Target, a DUF1330 domain-containing protein from Cytophagales: MKLIQIFLPLYNSKGVIFKEALFEKIKAKITEDFGGLTAYQRSPAIGLWKEDDKKTVKDDIIIYEVMAEKFEKIYWKKYKTELENVFSQDVIIIRVMNIQLV

Starting binder, a nanobody of 116 residues: QVQLQESGGGLVQAGGSLRLSCVASGRLSSDTYSVWFRQAPGKERKFVAAIYGTVTRYAESVKGRFTISRDNAKNTVHLQMNSLKPEDTAVYYCHSRDFEVDEQYWGKGTQVTVSS

Here is the predicted structure of the unmutated complex.
């Protein structure tokens, strides 16, 4: 079983927050492609701090998590490139770990 | 408990340089995401730069002038700030997220003041 983490920037290069609709589309695609293995927004530290206590945002990224039986290299190579284009980033970090469900 | 301590701030004339350091009191794993933020008086805290492994990111306002780097042997993250401008005046904070132990750490900040 694989845990796949996608590091997405919250702000564009000019310091303006990306539109919420962009993140909604990414969540929807992941949900569709992985059949209800939901992307847990692990700790939307930025979302929690921004909404719960109305403090200044302390993180620059949001992390989407996907659990899958295996890591499909062709799929993720293509999607990583799409995300790099959409966010205008040289590199979008996708981190993959081996996990076991108990 | 790991703690972060910033240093290297101070008063500098416009066009000058400063090198900020963020030293961890304990060992941070190689799987650590580190960020510099800054906050000017009366303003929101703003992203400056981030580093994870060999990947770096910069706010547009600092690209080409600031460089983030990490010295794993010294558990230190640096921010080299060149061609400083008065608008760079702020308290600079470091933050690190160690994914190996799933912990986050914050520094208390260091003041940078750029005079015109």
């Amino acid at each position: 079983m694989k845990l796949i983490q996608i590091f997405l920037p919250l702000y564009n290069s000019k310091g303006v927050i990306f539109k919420e609709a962009l993140f909604e589309k990414i969540k929807a695609k992941i949900t569709e492609d992985f059949g209800g293995l939901t992307a847990y927004q692990r700790s939307p530290a930025i979302g929690l701090w921004k909404e719960d206590d109305k403090k200044t945002v302390k993180d620059d990224i949001i992390i989407y998590e996907v659990m899958a039986e295996k890591f499909e290299k062709i799929y993720w190579k293509k999607y990583k490139t799409e995300l790099e284009n959409v966010f205008s980033q040289d590199v979008i970090i996708i981190r993959v770990m081996n996990i076991q469900l108990v | 408990q790991v703690q972060l301590q910033e240093s290297g701030g101070g008063l500098v004339q416009a066009g000058g340089s400063l090198r900020l350091s963020c030293v961890a009191s304990g060992r941070l794993s190689s799987d650590t995401y580190s960020v510099w933020f800054r906050q000017a008086p009366g303003k929101e805290r703003k992203f400056v730069a981030a580093i994870y492994g060999t990947v770096t990111r910069y706010a547009e306002s600092v690209k080409g002038r600031f460089t983030i780097s990490r010295d794993n042997a010294k558990n230190t993250v640096h921010l080299q700030m060149n061609s400083l401008k008065p608008e760079d005046t702020a308290v600079y904070y470091c933050h690190s997220r160690d994914f190996e132990v799933d912990e986050q750490y914050w520094g208390k900040g260091t003041q940078v003041t750029v005079s015109s």

The site spans strands bearing target Phe7, Arg42, Ile61, Ile63 and Arg95, and loops that include Tyr11, Asp59, Asp60, Val91 and Ile93. Numbering is sequential along each chain, with no antibody scheme applied. All structures and binding effects described here are computed, not measured. Each mutant is built on the template, the best design up to that point.

## Mutant 1

Binder Gly53, a CDR2 residue with no persistent target contact, is changed to Ser. Next to the template, here the starting nanobody, the mutant is predicted to bind better.

Ser53 makes no lasting contact either, although framework Trp106 now meets target Leu48. Serine may act indirectly by restricting the loop. Ser53 is carried forward.

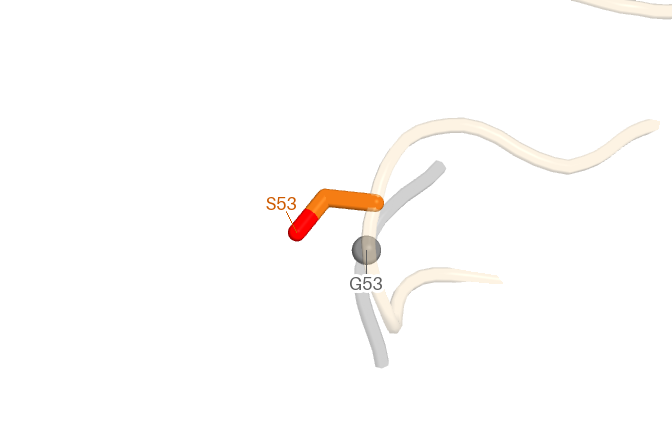
Gly53 to Ser, with no target residue near enough to draw; close-ups show the old side chain in gray, the new in orange and target residues in blue. In every panel, a dashed line is a polar contact in that particular model; the description keeps to bonds found in a majority of the models.

## Mutant 2

The substitution is Tyr52 to Phe in CDR2. The tyrosine lies against target Ile93 and Arg95 and hydrogen-bonds to the latter. In silico, affinity declines relative to the template.

No reliable binding mode emerges. Removing the hydroxyl probably costs the bond to Arg95.

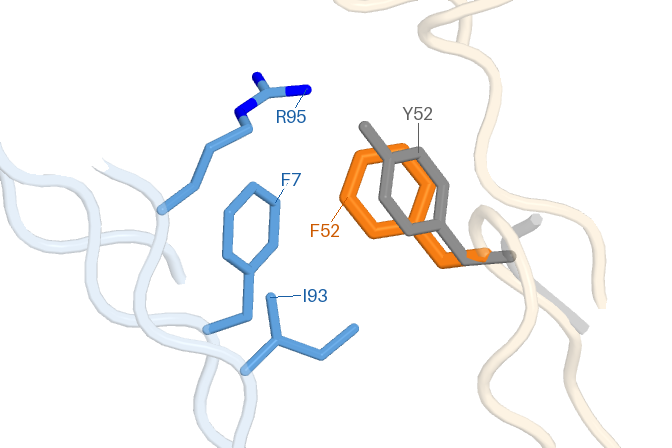
Tyr52 to Phe, with target Phe7, Ile93 and Arg95.

## Mutant 3

Ala50 to Val and Val55 to Ile in CDR2 accompany Arg97 to Ala in CDR3. Ala50 grazes target Asp60, Val55 rests on Val91 and Ile93, and Arg97 brushes Ser43, Asp59 and Ile61. Once these are introduced, the nanobody is predicted to become a much weaker binder.

Its placement is uncertain. Crowding in CDR2 or the loss of a long CDR3 side chain could each be responsible.

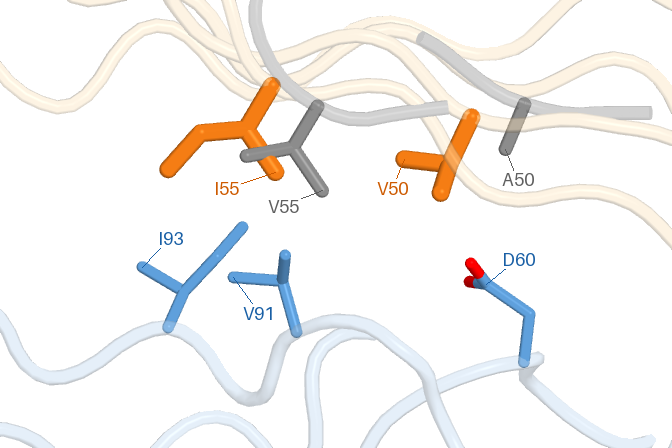
Val55 to Ile and Ala50 to Val, with target Asp60, Val91 and Ile93.

## Mutant 4

Ala50, at the fringe of target Asp60, is changed to Pro. Predicted affinity goes up.

Pro50 touches Asp60 just as lightly, but the nanobody shifts: Phe47 meets target Tyr11, and Arg57 hydrogen-bonds to the Tyr11 backbone. Proline's constrained backbone may favor this seating. Pro50 joins the template.

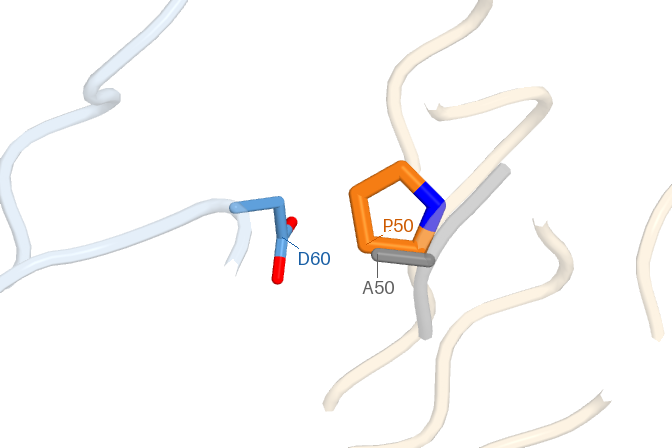
Ala50 to Pro, with target Asp60.

## Mutant 5

Tyr33 to Asn in CDR1 is paired with Val55 to Pro. Tyr33 contacts target Phe7, Asp60 and Ile61 and hydrogen-bonds to Asp60, while Val55 covers Val91 and Ile93. Compared with the template, the mutant is expected to bind worse.

It docks differently, with binder Asn33 bonded to the backbone of target Asp33 and Pro55 against target Leu101. The pair presumably fits the original hydrophobic surface less well.

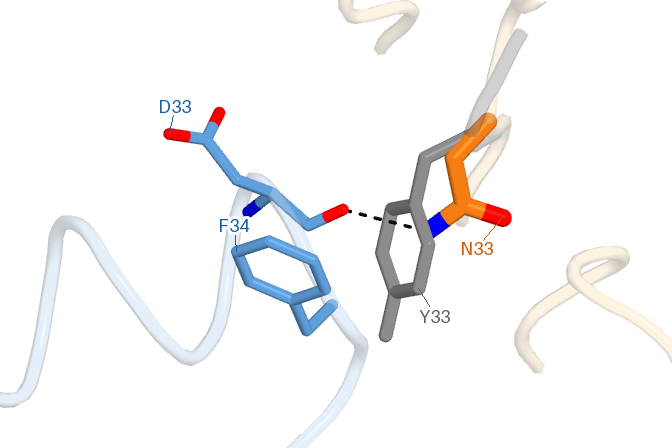
Tyr33 to Asn, with the old binder laid onto the new pose beside target Asp33 and Phe34.

## Mutant 6

The substitutions are Tyr33 to Phe, Val35 to Arg and Tyr52 to Phe. The tyrosines both touch target Phe7 and hydrogen-bond to Asp60 and Arg95, respectively; Val35, in CDR1, abuts Asp60. Computed affinity falls far below the template's.

The complex is poorly defined. Two hydroxyls disappear as a long, charged side chain arrives, and their effects cannot be separated here.

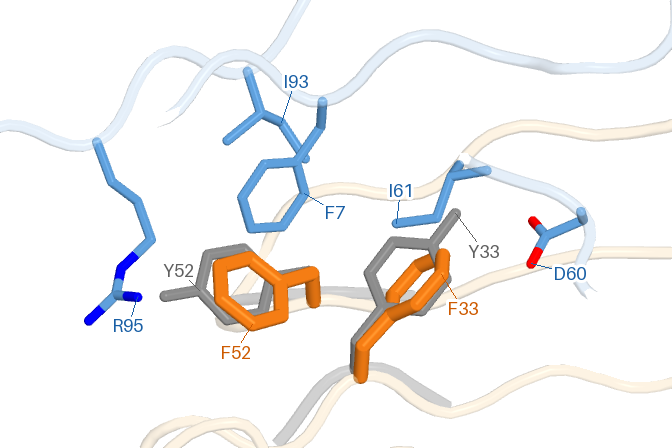
Tyr33 to Phe and Tyr52 to Phe, laid onto the earlier pose with target Phe7, Asp60, Ile61, Ile93 and Arg95.

## Mutant 7

Arg57, which hydrogen-bonds from CDR2 to the backbone of target Tyr11, is changed to Gln. With this substitution, the modelled nanobody becomes a far weaker binder.

No dependable pose is found. Glutamine can donate hydrogen bonds, but probably lacks the reach or charge needed here.

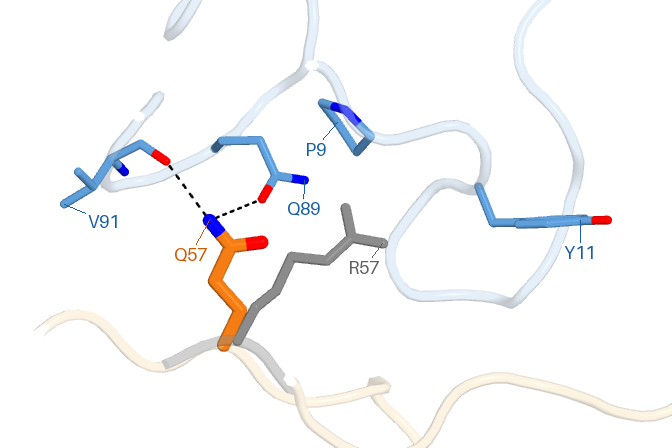
Arg57 to Gln, with target Pro9, Tyr11, Gln89 and Val91.

## Mutant 8

Asp31 to His in CDR1 is combined with Tyr52 to Glu and Val55 to Phe. Asp31 forms a salt bridge with target Arg95, Tyr52 contacts Phe7, Ile93 and Arg95, and Val55 sits on Val91 and Ile93. Predicted affinity drops sharply.

The mutant has no convincing placement. A lost salt bridge, a carboxylate beside hydrophobic residues and extra bulk at position 55 are all plausible causes.

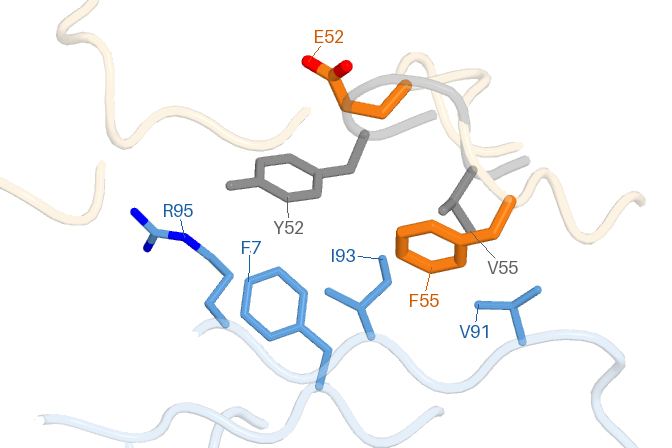
Val55 to Phe and Tyr52 to Glu, laid onto the earlier pose with target Phe7, Val91, Ile93 and Arg95.

## Mutant 9

Arg97, now salt-bridged to target Asp59, is changed to Glu. Next to the template, the mutant is predicted to bind much worse.

The binding mode is unresolved. Charge reversal likely turns attraction to Asp59 into repulsion.

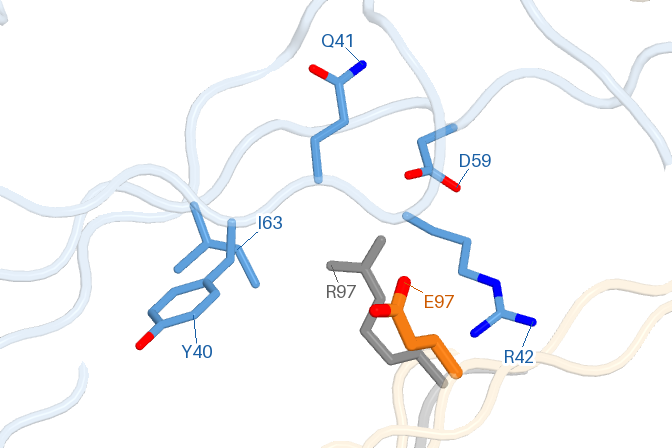
Arg97 to Glu, laid onto the earlier pose with target Tyr40, Arg42, Asp59 and Ile63.

## Mutant 10

This mutant carries Tyr33 to Leu, Val55 to Ala and Arg57 to Gln. The original residues engage, in turn, target Phe7, Asp60 and Ile61; Val91 and Ile93; and the Tyr11 backbone. In silico, affinity declines steeply from the template's.

No trustworthy pose results. Gln57 alone has a similarly large effect in mutant 7, so little can be inferred about the other two.

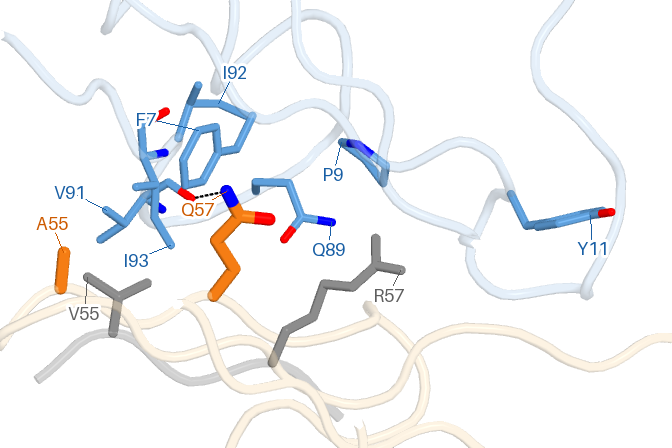
Arg57 to Gln and Val55 to Ala, with target Tyr11, Gln89, Val91 and Ile93.

## Mutant 11

Tyr33 to Phe is tested alone, at a residue that lies against target Phe7 and Ile61 and hydrogen-bonds to Asp60. Once it is introduced, the nanobody is expected to be a much weaker binder.

Its position on the target is unclear. Only the hydroxyl is removed, which suggests that a donor for Asp60 matters greatly.

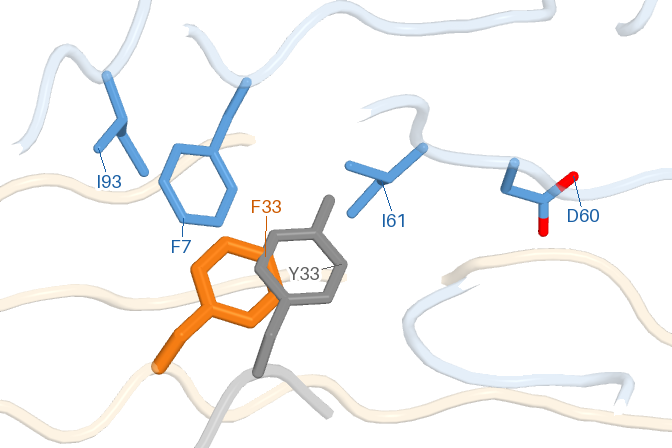
Tyr33 to Phe, with target Phe7, Asp60, Ile61 and Ile93.

## Mutant 12

Tyr52, which touches target Phe7 and Ile93 and hydrogen-bonds to Arg95, is changed to Leu. Predicted affinity goes down markedly.

The complex cannot be placed reliably. Leucine lacks the ring as well as the hydroxyl, and the larger penalty than with Phe, albeit on a different template, hints that aromatic packing counts.

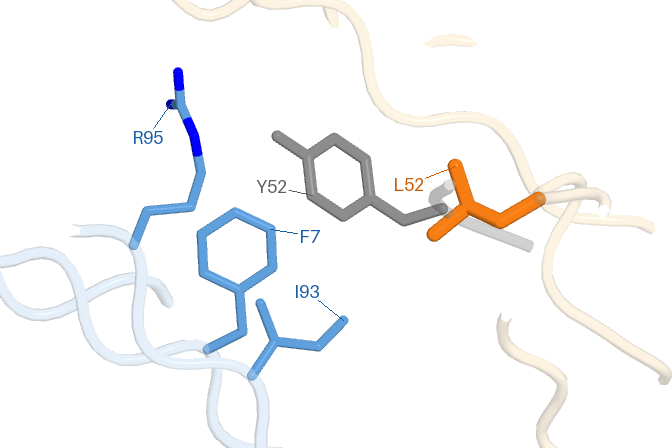
Tyr52 to Leu, laid onto the earlier pose with target Phe7, Ile93 and Arg95.

## Mutant 13

Arg97, the partner of target Asp59, is changed to Phe. Relative to the template, the mutant is predicted to bind worse.

Phe97 settles against target Arg42, but this contact apparently does not repay the lost salt bridge.

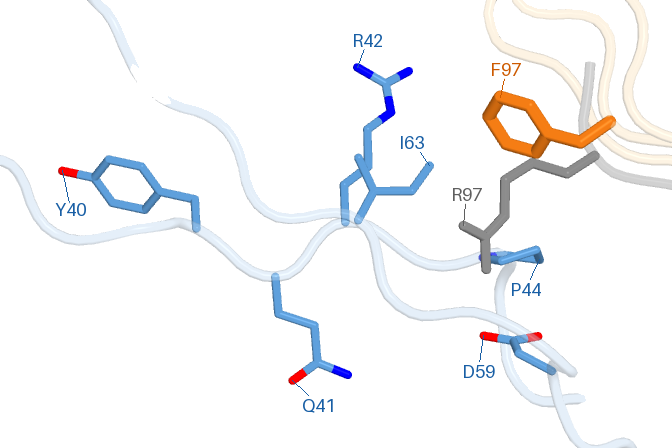
Arg97 to Phe, with target Tyr40, Arg42, Asp59 and Ile63.

## Mutant 14

Phe99 to Leu and Gln104 to Lys both fall in CDR3. Phe99 rests on target Phe7 and Ile63, and Gln104 skims Arg42 and Asp59. Computed affinity improves over the template.

Leu99 contacts target Phe7 and Arg95, while Lys104 forms a salt bridge with Asp59. The new charge pair is a plausible reason, but neither substitution is tested alone. Both are retained.

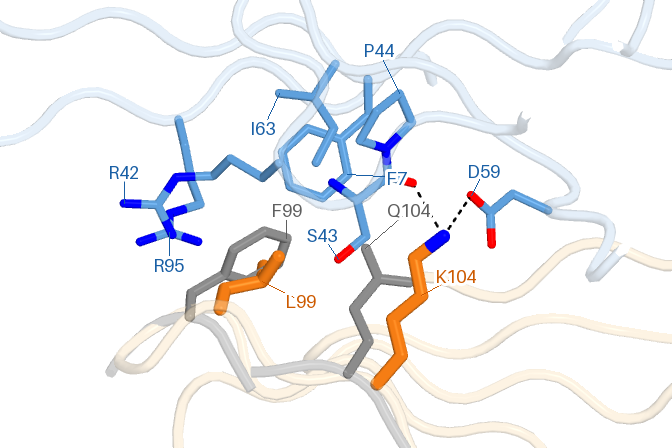
Phe99 to Leu and Gln104 to Lys, with target Phe7, Arg42, Asp59, Ile63 and Arg95.

## Mutant 15

The substitutions are Tyr33 to Trp, Tyr52 to Phe and Arg97 to Trp. Tyr33 contacts target Phe7, Asp60 and Ile61, Tyr52 contacts Ile93 and Arg95, and Arg97 now only grazes Arg42, Ser43, Asp59, Ile61 and Ile63. With all three introduced, the nanobody is predicted to become a tighter binder.

Trp33 keeps the tyrosine's contacts, including the hydrogen bond to Asp60, presumably through its indole NH. Phe52 gives up Arg95 and lies on Phe7 and Ile93. Trp97 presses against Arg42, Ile61 and Ile63, and Leu99 gains Arg42 and Ile63. Binder Arg57 loses a salt bridge with Asp60 but meets Gln89.

Broader packing may outweigh the lost polar contacts, and Lys104 may make a charge at position 97 dispensable. No single substitution can be credited, and Phe52 alone is unfavorable in mutant 2. All three enter the template.

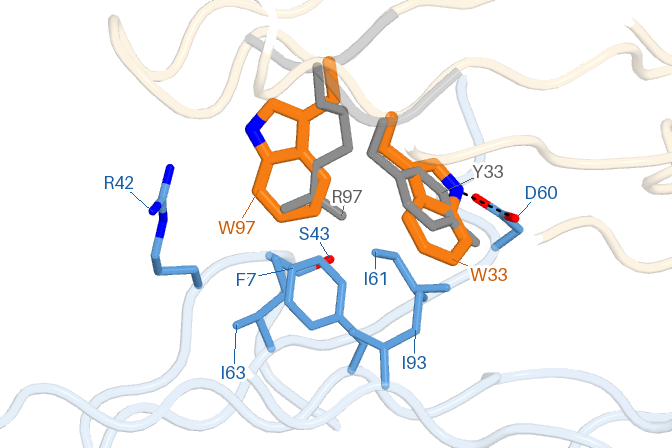
Tyr33 to Trp and Arg97 to Trp, with target Phe7, Arg42, Asp60, Ile61 and Ile63.

## Mutant 16

Val35, which abuts target Asp60, is changed to Arg. Predicted affinity falls steeply.

No credible pose remains. Although arginine complements aspartate in charge, there is probably too little room for it here.

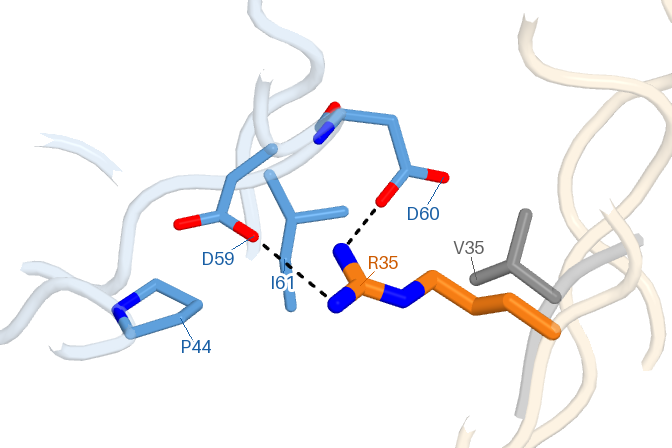
Val35 to Arg, with target Pro44, Asp59, Asp60 and Ile61.

## Final design

The best design is mutant 15: QVQLQESGGGLVQAGGSLRLSCVASGRLSSDTWSVWFRQAPGKERKFVAPIFSTVTRYAESVKGRFTISRDNAKNTVHLQMNSLKPEDTAVYYCHSWDLEVDEKYWGKGTQVTVSS

It carries Trp33, Pro50, Phe52, Ser53, Trp97, Leu99 and Lys104. It is predicted to bind far better than the starting nanobody, with a confidently modelled interface.

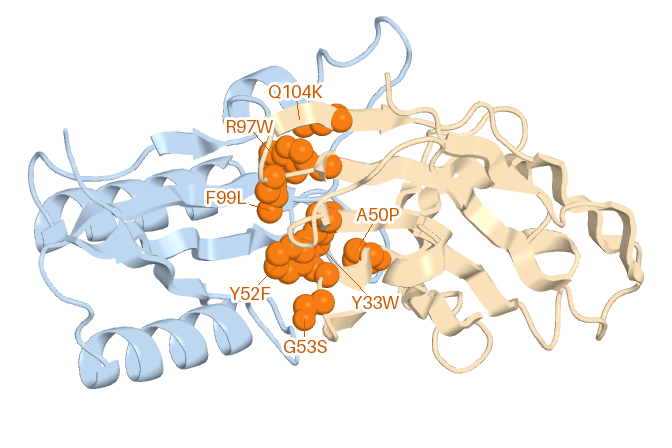
The final complex, with the target in pale blue, the binder in pale orange and side chains that differ from the start as orange spheres.

The predictions favor hydrophobic coverage of target Phe7, Ile61, Ile63, Val91 and Ile93, supplied by aromatics at binder positions 33, 52 and 97, with Leu99 and Val55. Position 33 appears to need a ring that also donates a hydrogen bond to target Asp60. Phe52 and Trp97 are supported only in combination with Trp33.

Around this core, the favored design pairs binder Asp31, Glu44, Asp102 and Lys104 with target Arg95, Lys58, Arg42 and Asp59, respectively. Binder Arg57 reaches the target's Tyr11 backbone, and Pro50 and Ser53 seem to help indirectly. The predictions disfavor arginine at binder position 35, glutamate at 97, leucine at 52, glutamine at 57, and any loss of the donor at 33.